Nanobody design against a four helix bundle protein

The target was a four helix bundle protein from a Deltaproteobacteria bacterium.

Target sequence: MGLRVMDEIVSLAVDISRVVCETRAHNGELASQLQRAWCQMATNTGEAQLRRGAKGNNRFDDALGEAKETYAALRYAAACQYADIDAELLRRVDGVAAVLYCLARRPQRG

Starting nanobody: QVQLVETGGGLVQPGGSLRLSCTASGFTGRPYYDTWYRQAPGKQRELVAVITNGFGYANYTDSVRGRFTISRDNTKNMVYLQMNSLKPEDTAVYYCNVDNDDSWGQGTQVTVSS

The starting design lay against a helical face of the target. Its CDR1 met target Leu64, Lys68, Asp94 and Tyr101, while CDR2 covered the stretch from Ala87 to Cys102. Framework Leu47 rested on target Tyr101, Cys102 and Arg105, and CDR3 Asp99 formed a salt bridge with target Lys68.

All structures and binding outcomes here were predicted from a computer model and its scoring of the interface, not measured. Substitutions refer to the nanobody, numbered sequentially rather than by an antibody scheme.

1. Y57K, in CDR2, left predicted binding about level with the start, which remained the running best. Tyr57 had lain against target Arg91, Asp94 and Gly95. Lysine kept the latter two, and binder Val50 picked up target Ala98. The aromatic ring therefore seemed dispensable.

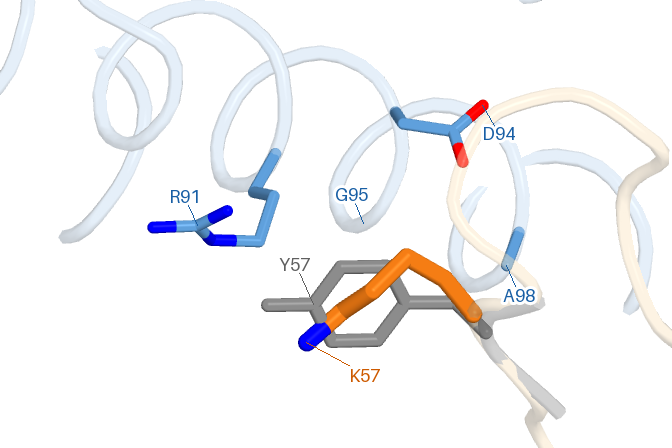
Y57K beside target Arg91, Asp94, Gly95 and Ala98, with the old side chain gray, the new one orange and target residues blue. Only one of the repeated predictions is pictured each time, with dashes for its possible hydrogen bonds; the text goes by what most predictions agree on, which may be fewer bonds.

2. Y33W in CDR1 with F55Y in CDR2 was inferior by the score. Tyr33 had packed against target Leu64, Lys68 and Tyr101. Phe55 had covered target Ala87, Leu90, Arg91 and Asp94, with a backbone hydrogen bond to the aspartate. The candidate could not be placed reliably, and either enlargement might have been responsible.

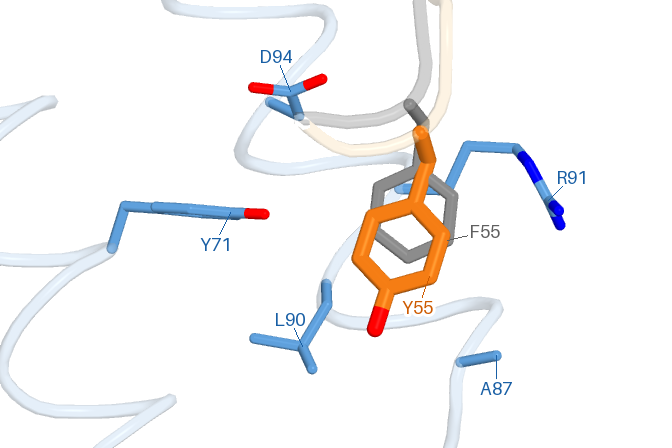
F55Y with target Tyr71, Ala87, Leu90, Arg91 and Asp94.

3. T35F, in CDR1, was predicted to weaken binding. Thr35 had sat against target Tyr101, and no dependable pose emerged with phenylalanine. The ring was probably too bulky for that space.

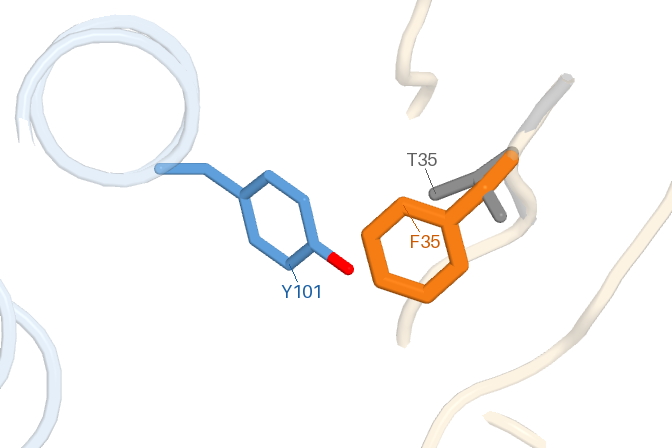
T35F laid onto the earlier pose, beside target Tyr101.

4. With Y32L, in CDR1, the modelled interaction got weaker. Tyr32 had leaned on target Lys68 and hydrogen-bonded to Asp94. Leucine has neither the flat ring nor the hydroxyl, and either loss could explain why its placement was uncertain.

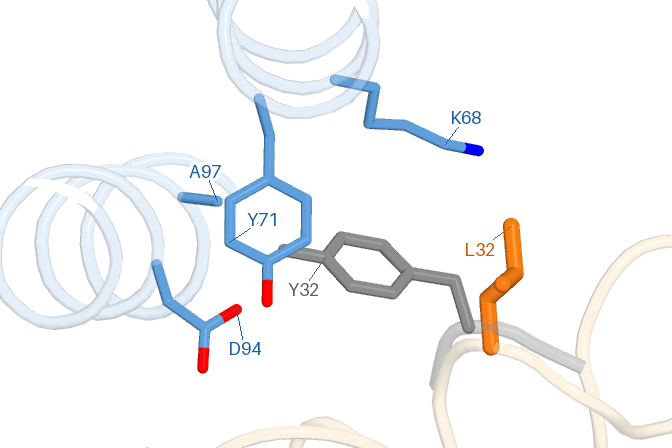
Y32L laid onto the earlier pose, with target Lys68, Tyr71, Asp94 and Ala97.

5. T52H and F55W, both in CDR2, gave an inferior score. Thr52 had hydrogen-bonded to target Asp94 and packed against it and Ala98. Larger side chains at both positions may have crowded the helix, but the pose was too doubtful to tell.

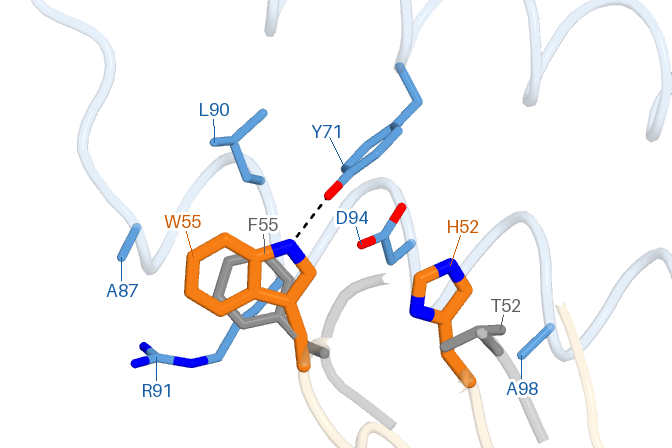
T52H and F55W with target Tyr71, Ala87, Leu90, Arg91, Asp94 and Ala98.

6. F55L with N100D, in CDR3, weakened the modelled interaction. Leucine removed the ring covering target Ala87 to Asp94, whereas Asn100 had only grazed target Tyr101 and Arg105. The ring looked the likelier loss, although no trustworthy pose supported that inference.

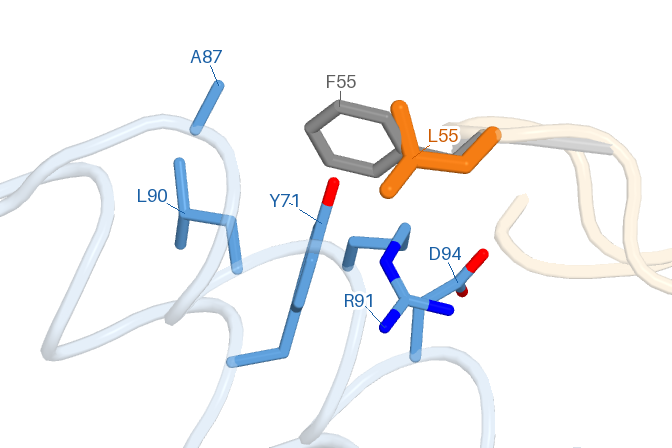
F55L with target Tyr71, Ala87, Leu90, Arg91 and Asp94.

7. N59E, in CDR2, was predicted to strengthen binding greatly and became the running best. Asn59 had touched target Ala98 and Cys102, and glutamate kept both while reaching Val99. Its greater length plausibly suited this shallow, nonpolar patch. No salt bridge appeared, and the added packing only partly explained so large a gain.

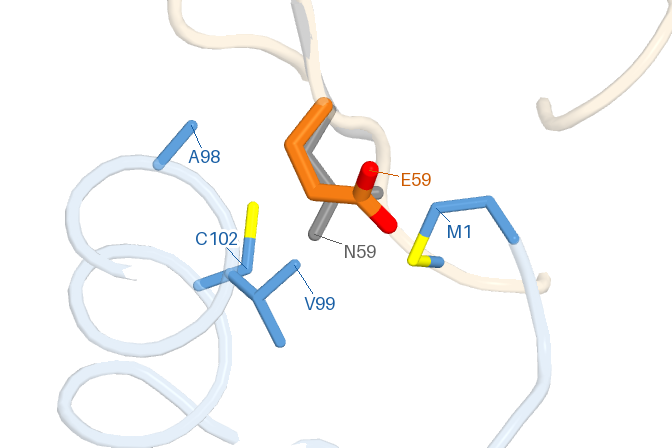
N59E with target Met1, Ala98, Val99 and Cys102.

8. V50H and F55M, both in CDR2, were far inferior by the score. Val50 had packed against target Tyr101, and Phe55 had by then added target Tyr71 to its patch. The model found no convincing placement. A larger polar residue at 50, a flexible chain at 55, or both may have spoiled the fit.

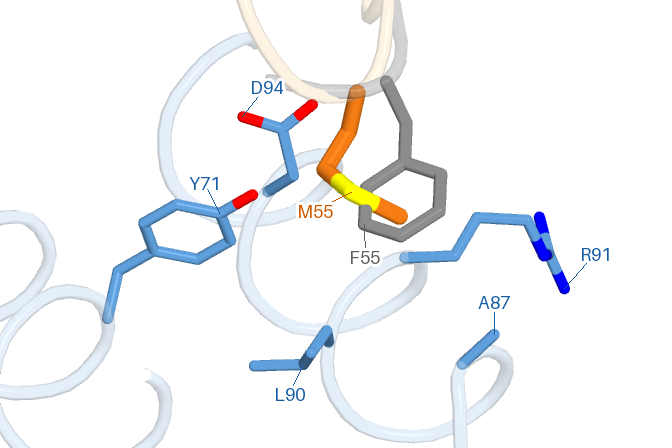
F55M laid onto the earlier pose, with target Tyr71, Ala87, Leu90, Arg91 and Asp94.

9. Y33E with Y57N strengthened the modelled interaction, and both were carried forward. Glu33 gave up tyrosine's contact with target Leu64 but kept Tyr101 and formed a salt bridge with Lys68. Asn57 lost target Ala98, stayed against Gly95, and hydrogen-bonded to Asp94 and the backbone of Arg91. Both supplied complementary polar groups, so neither could be credited alone.

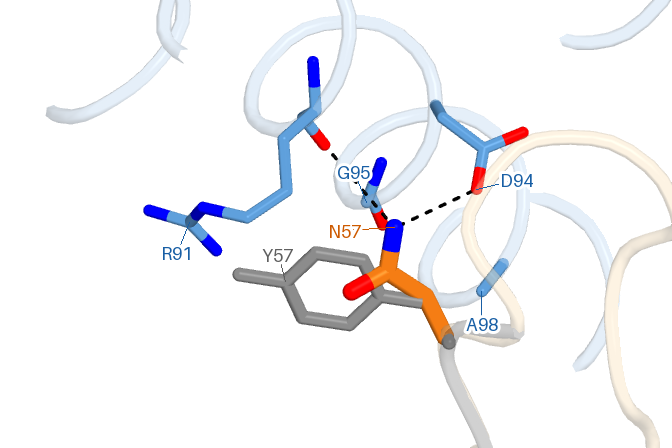
Y57N with target Arg91, Asp94, Gly95 and Ala98.

10. N100D alone made little difference to the score and was not kept. Where asparagine had made only glancing contact, aspartate hydrogen-bonded to target Tyr101 and formed a salt bridge with Arg105. Binder Tyr32 meanwhile lost target Tyr71. That loss, or the cost of stripping water from charged groups, may have offset the new bonds.

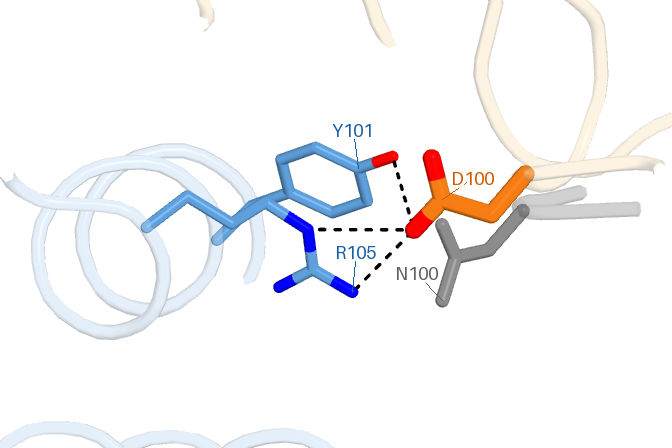
N100D with target Tyr101 and Arg105.

11. Y32F left predicted binding essentially unchanged, so Tyr32 stayed. Phenylalanine held target Lys68 and Tyr71 but lost Ala97 and the hydrogen bond to Asp94. Taken with the leucine result on the starting design, this suggested that the ring mattered more than the hydroxyl.

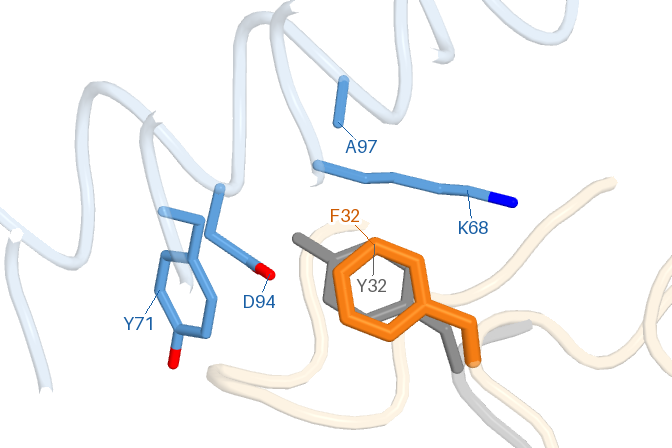
Y32F with target Lys68, Tyr71, Asp94 and Ala97.

12. Y32F with E33F was predicted to weaken binding sharply. The pair removed the groups that bonded to target Asp94 and Lys68, and the pose became unreliable. Since Y32F alone had been tolerated, E33F or the combination was the probable cause.

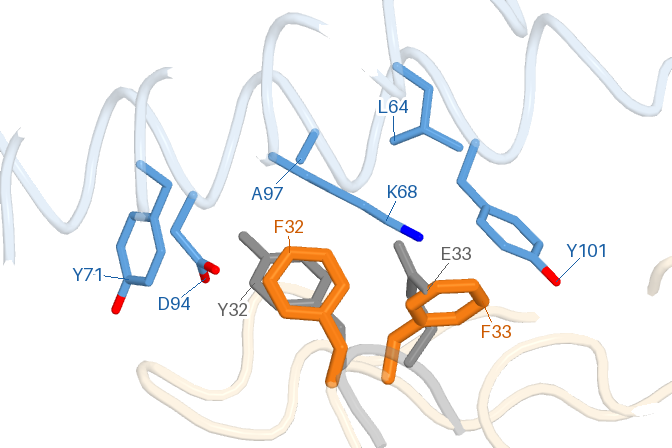
Y32F and E33F laid onto the earlier pose, with target Leu64, Lys68, Tyr71, Asp94, Ala97 and Tyr101.

13. E33F with E59N made the modelled interaction much weaker, with no credible pose. It removed Glu33's salt bridge to target Lys68 and restored the shorter side chain that had not reached target Val99. Undoing N59E could explain much of the decline, though the share of E33F remained unknown.

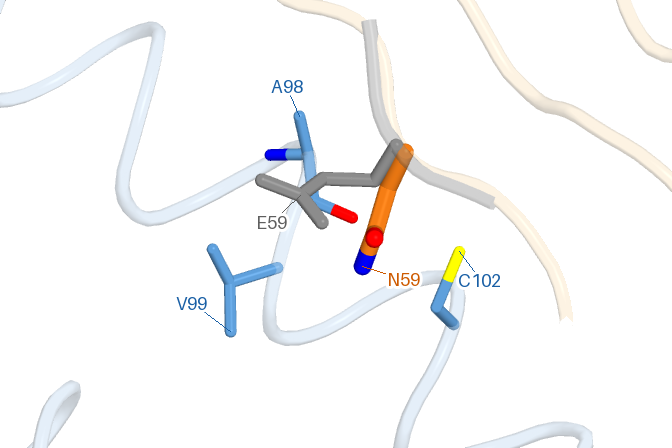
E59N laid onto the earlier pose, with target Ala98, Val99 and Cys102.

14. D99T and N100L, in CDR3, scored as inferior to the running best. Neither new residue held a lasting contact with the target. Because Asn100 had been peripheral, losing Asp99's salt bridge to target Lys68 was the more plausible cause.

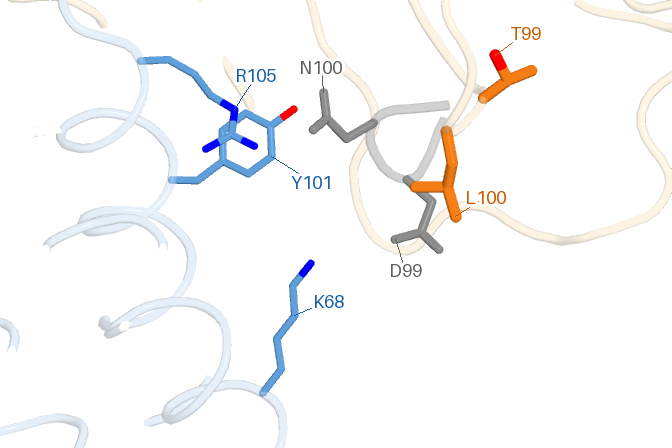
D99T and N100L with target Lys68, Tyr101 and Arg105.

15. R30G with E33F, both in CDR1, was superior by the score and became the running best. Phe33 traded the salt bridge for packing against target Leu64, Lys68 and Ala97, while keeping Tyr101. Neither arginine nor glycine at 30 made steady target contact. Both earlier Phe33 candidates had retained Arg30, so glycine may have let the loop seat the ring, but neither substitution was tried alone.

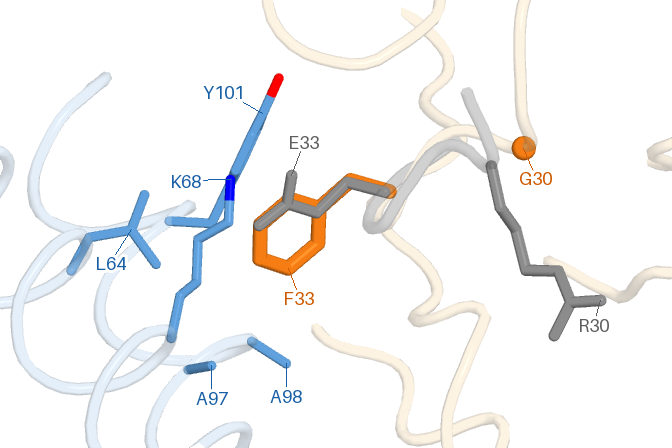
R30G and E33F with target Leu64, Lys68, Ala97, Ala98 and Tyr101.

16. G54T, in CDR2, scarcely moved the score and was not adopted. Glycine had only brushed target Tyr71 and Asp94, whereas threonine packed against the former and hydrogen-bonded to the latter. However, binder Thr52 lost target Ala98, and Phe55 lost Ala87 and its backbone bond to Asp94. The gains and losses apparently cancelled.

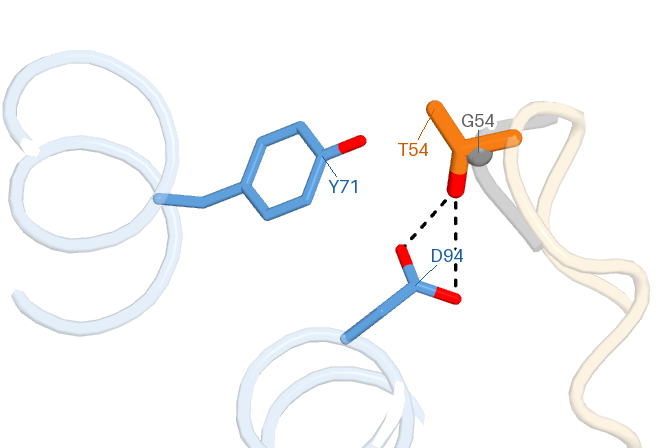
G54T with target Tyr71 and Asp94.

The best design overall was candidate 15, which differed from the start by R30G, Y33F, Y57N and N59E. It was far superior to the start by the score, and its interface was predicted with confidence.

Final sequence: QVQLVETGGGLVQPGGSLRLSCTASGFTGGPYFDTWYRQAPGKQRELVAVITNGFGNAEYTDSVRGRFTISRDNTKNMVYLQMNSLKPEDTAVYYCNVDNDDSWGQGTQVTVSS

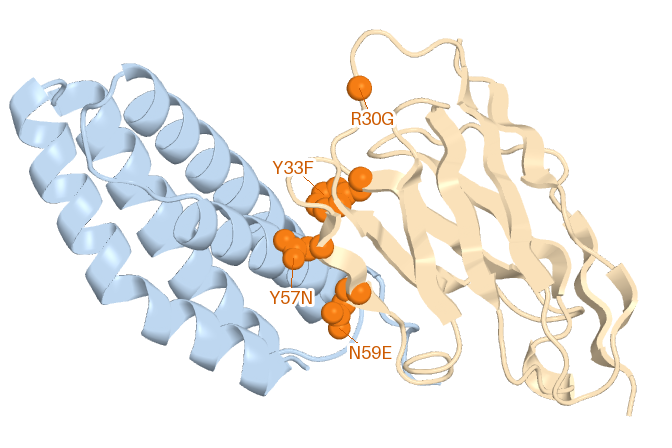
The final complex, with the target pale blue, the binder pale orange and side chains that differ from the start as orange spheres.

The predictions favored a binder that surrounded target Asp94 with hydrogen bonds, from Tyr32, Thr52, Asn57 and the backbone of Phe55. Target Lys68 was served by an aromatic ring at binder position 32 and an acid at 99. Position 33 accommodated glutamate for a salt bridge or, alongside Gly30, phenylalanine for packing. Around target Tyr101, the favored design kept the modest side chains of Thr35, Leu47 and Val50. The clearest single gain in predicted binding came from Glu59, lying across target Ala98, Val99 and Cys102.

The predictions disfavored bulk at binder position 35, leucine at 32, and paired changes that enlarged 50 or 52 or removed Asp99. Every candidate lacking Phe55 scored lower, though each carried a second substitution. Extra polar bonds from positions 54 and 100 brought no predicted benefit, and in both cases contacts were lost elsewhere.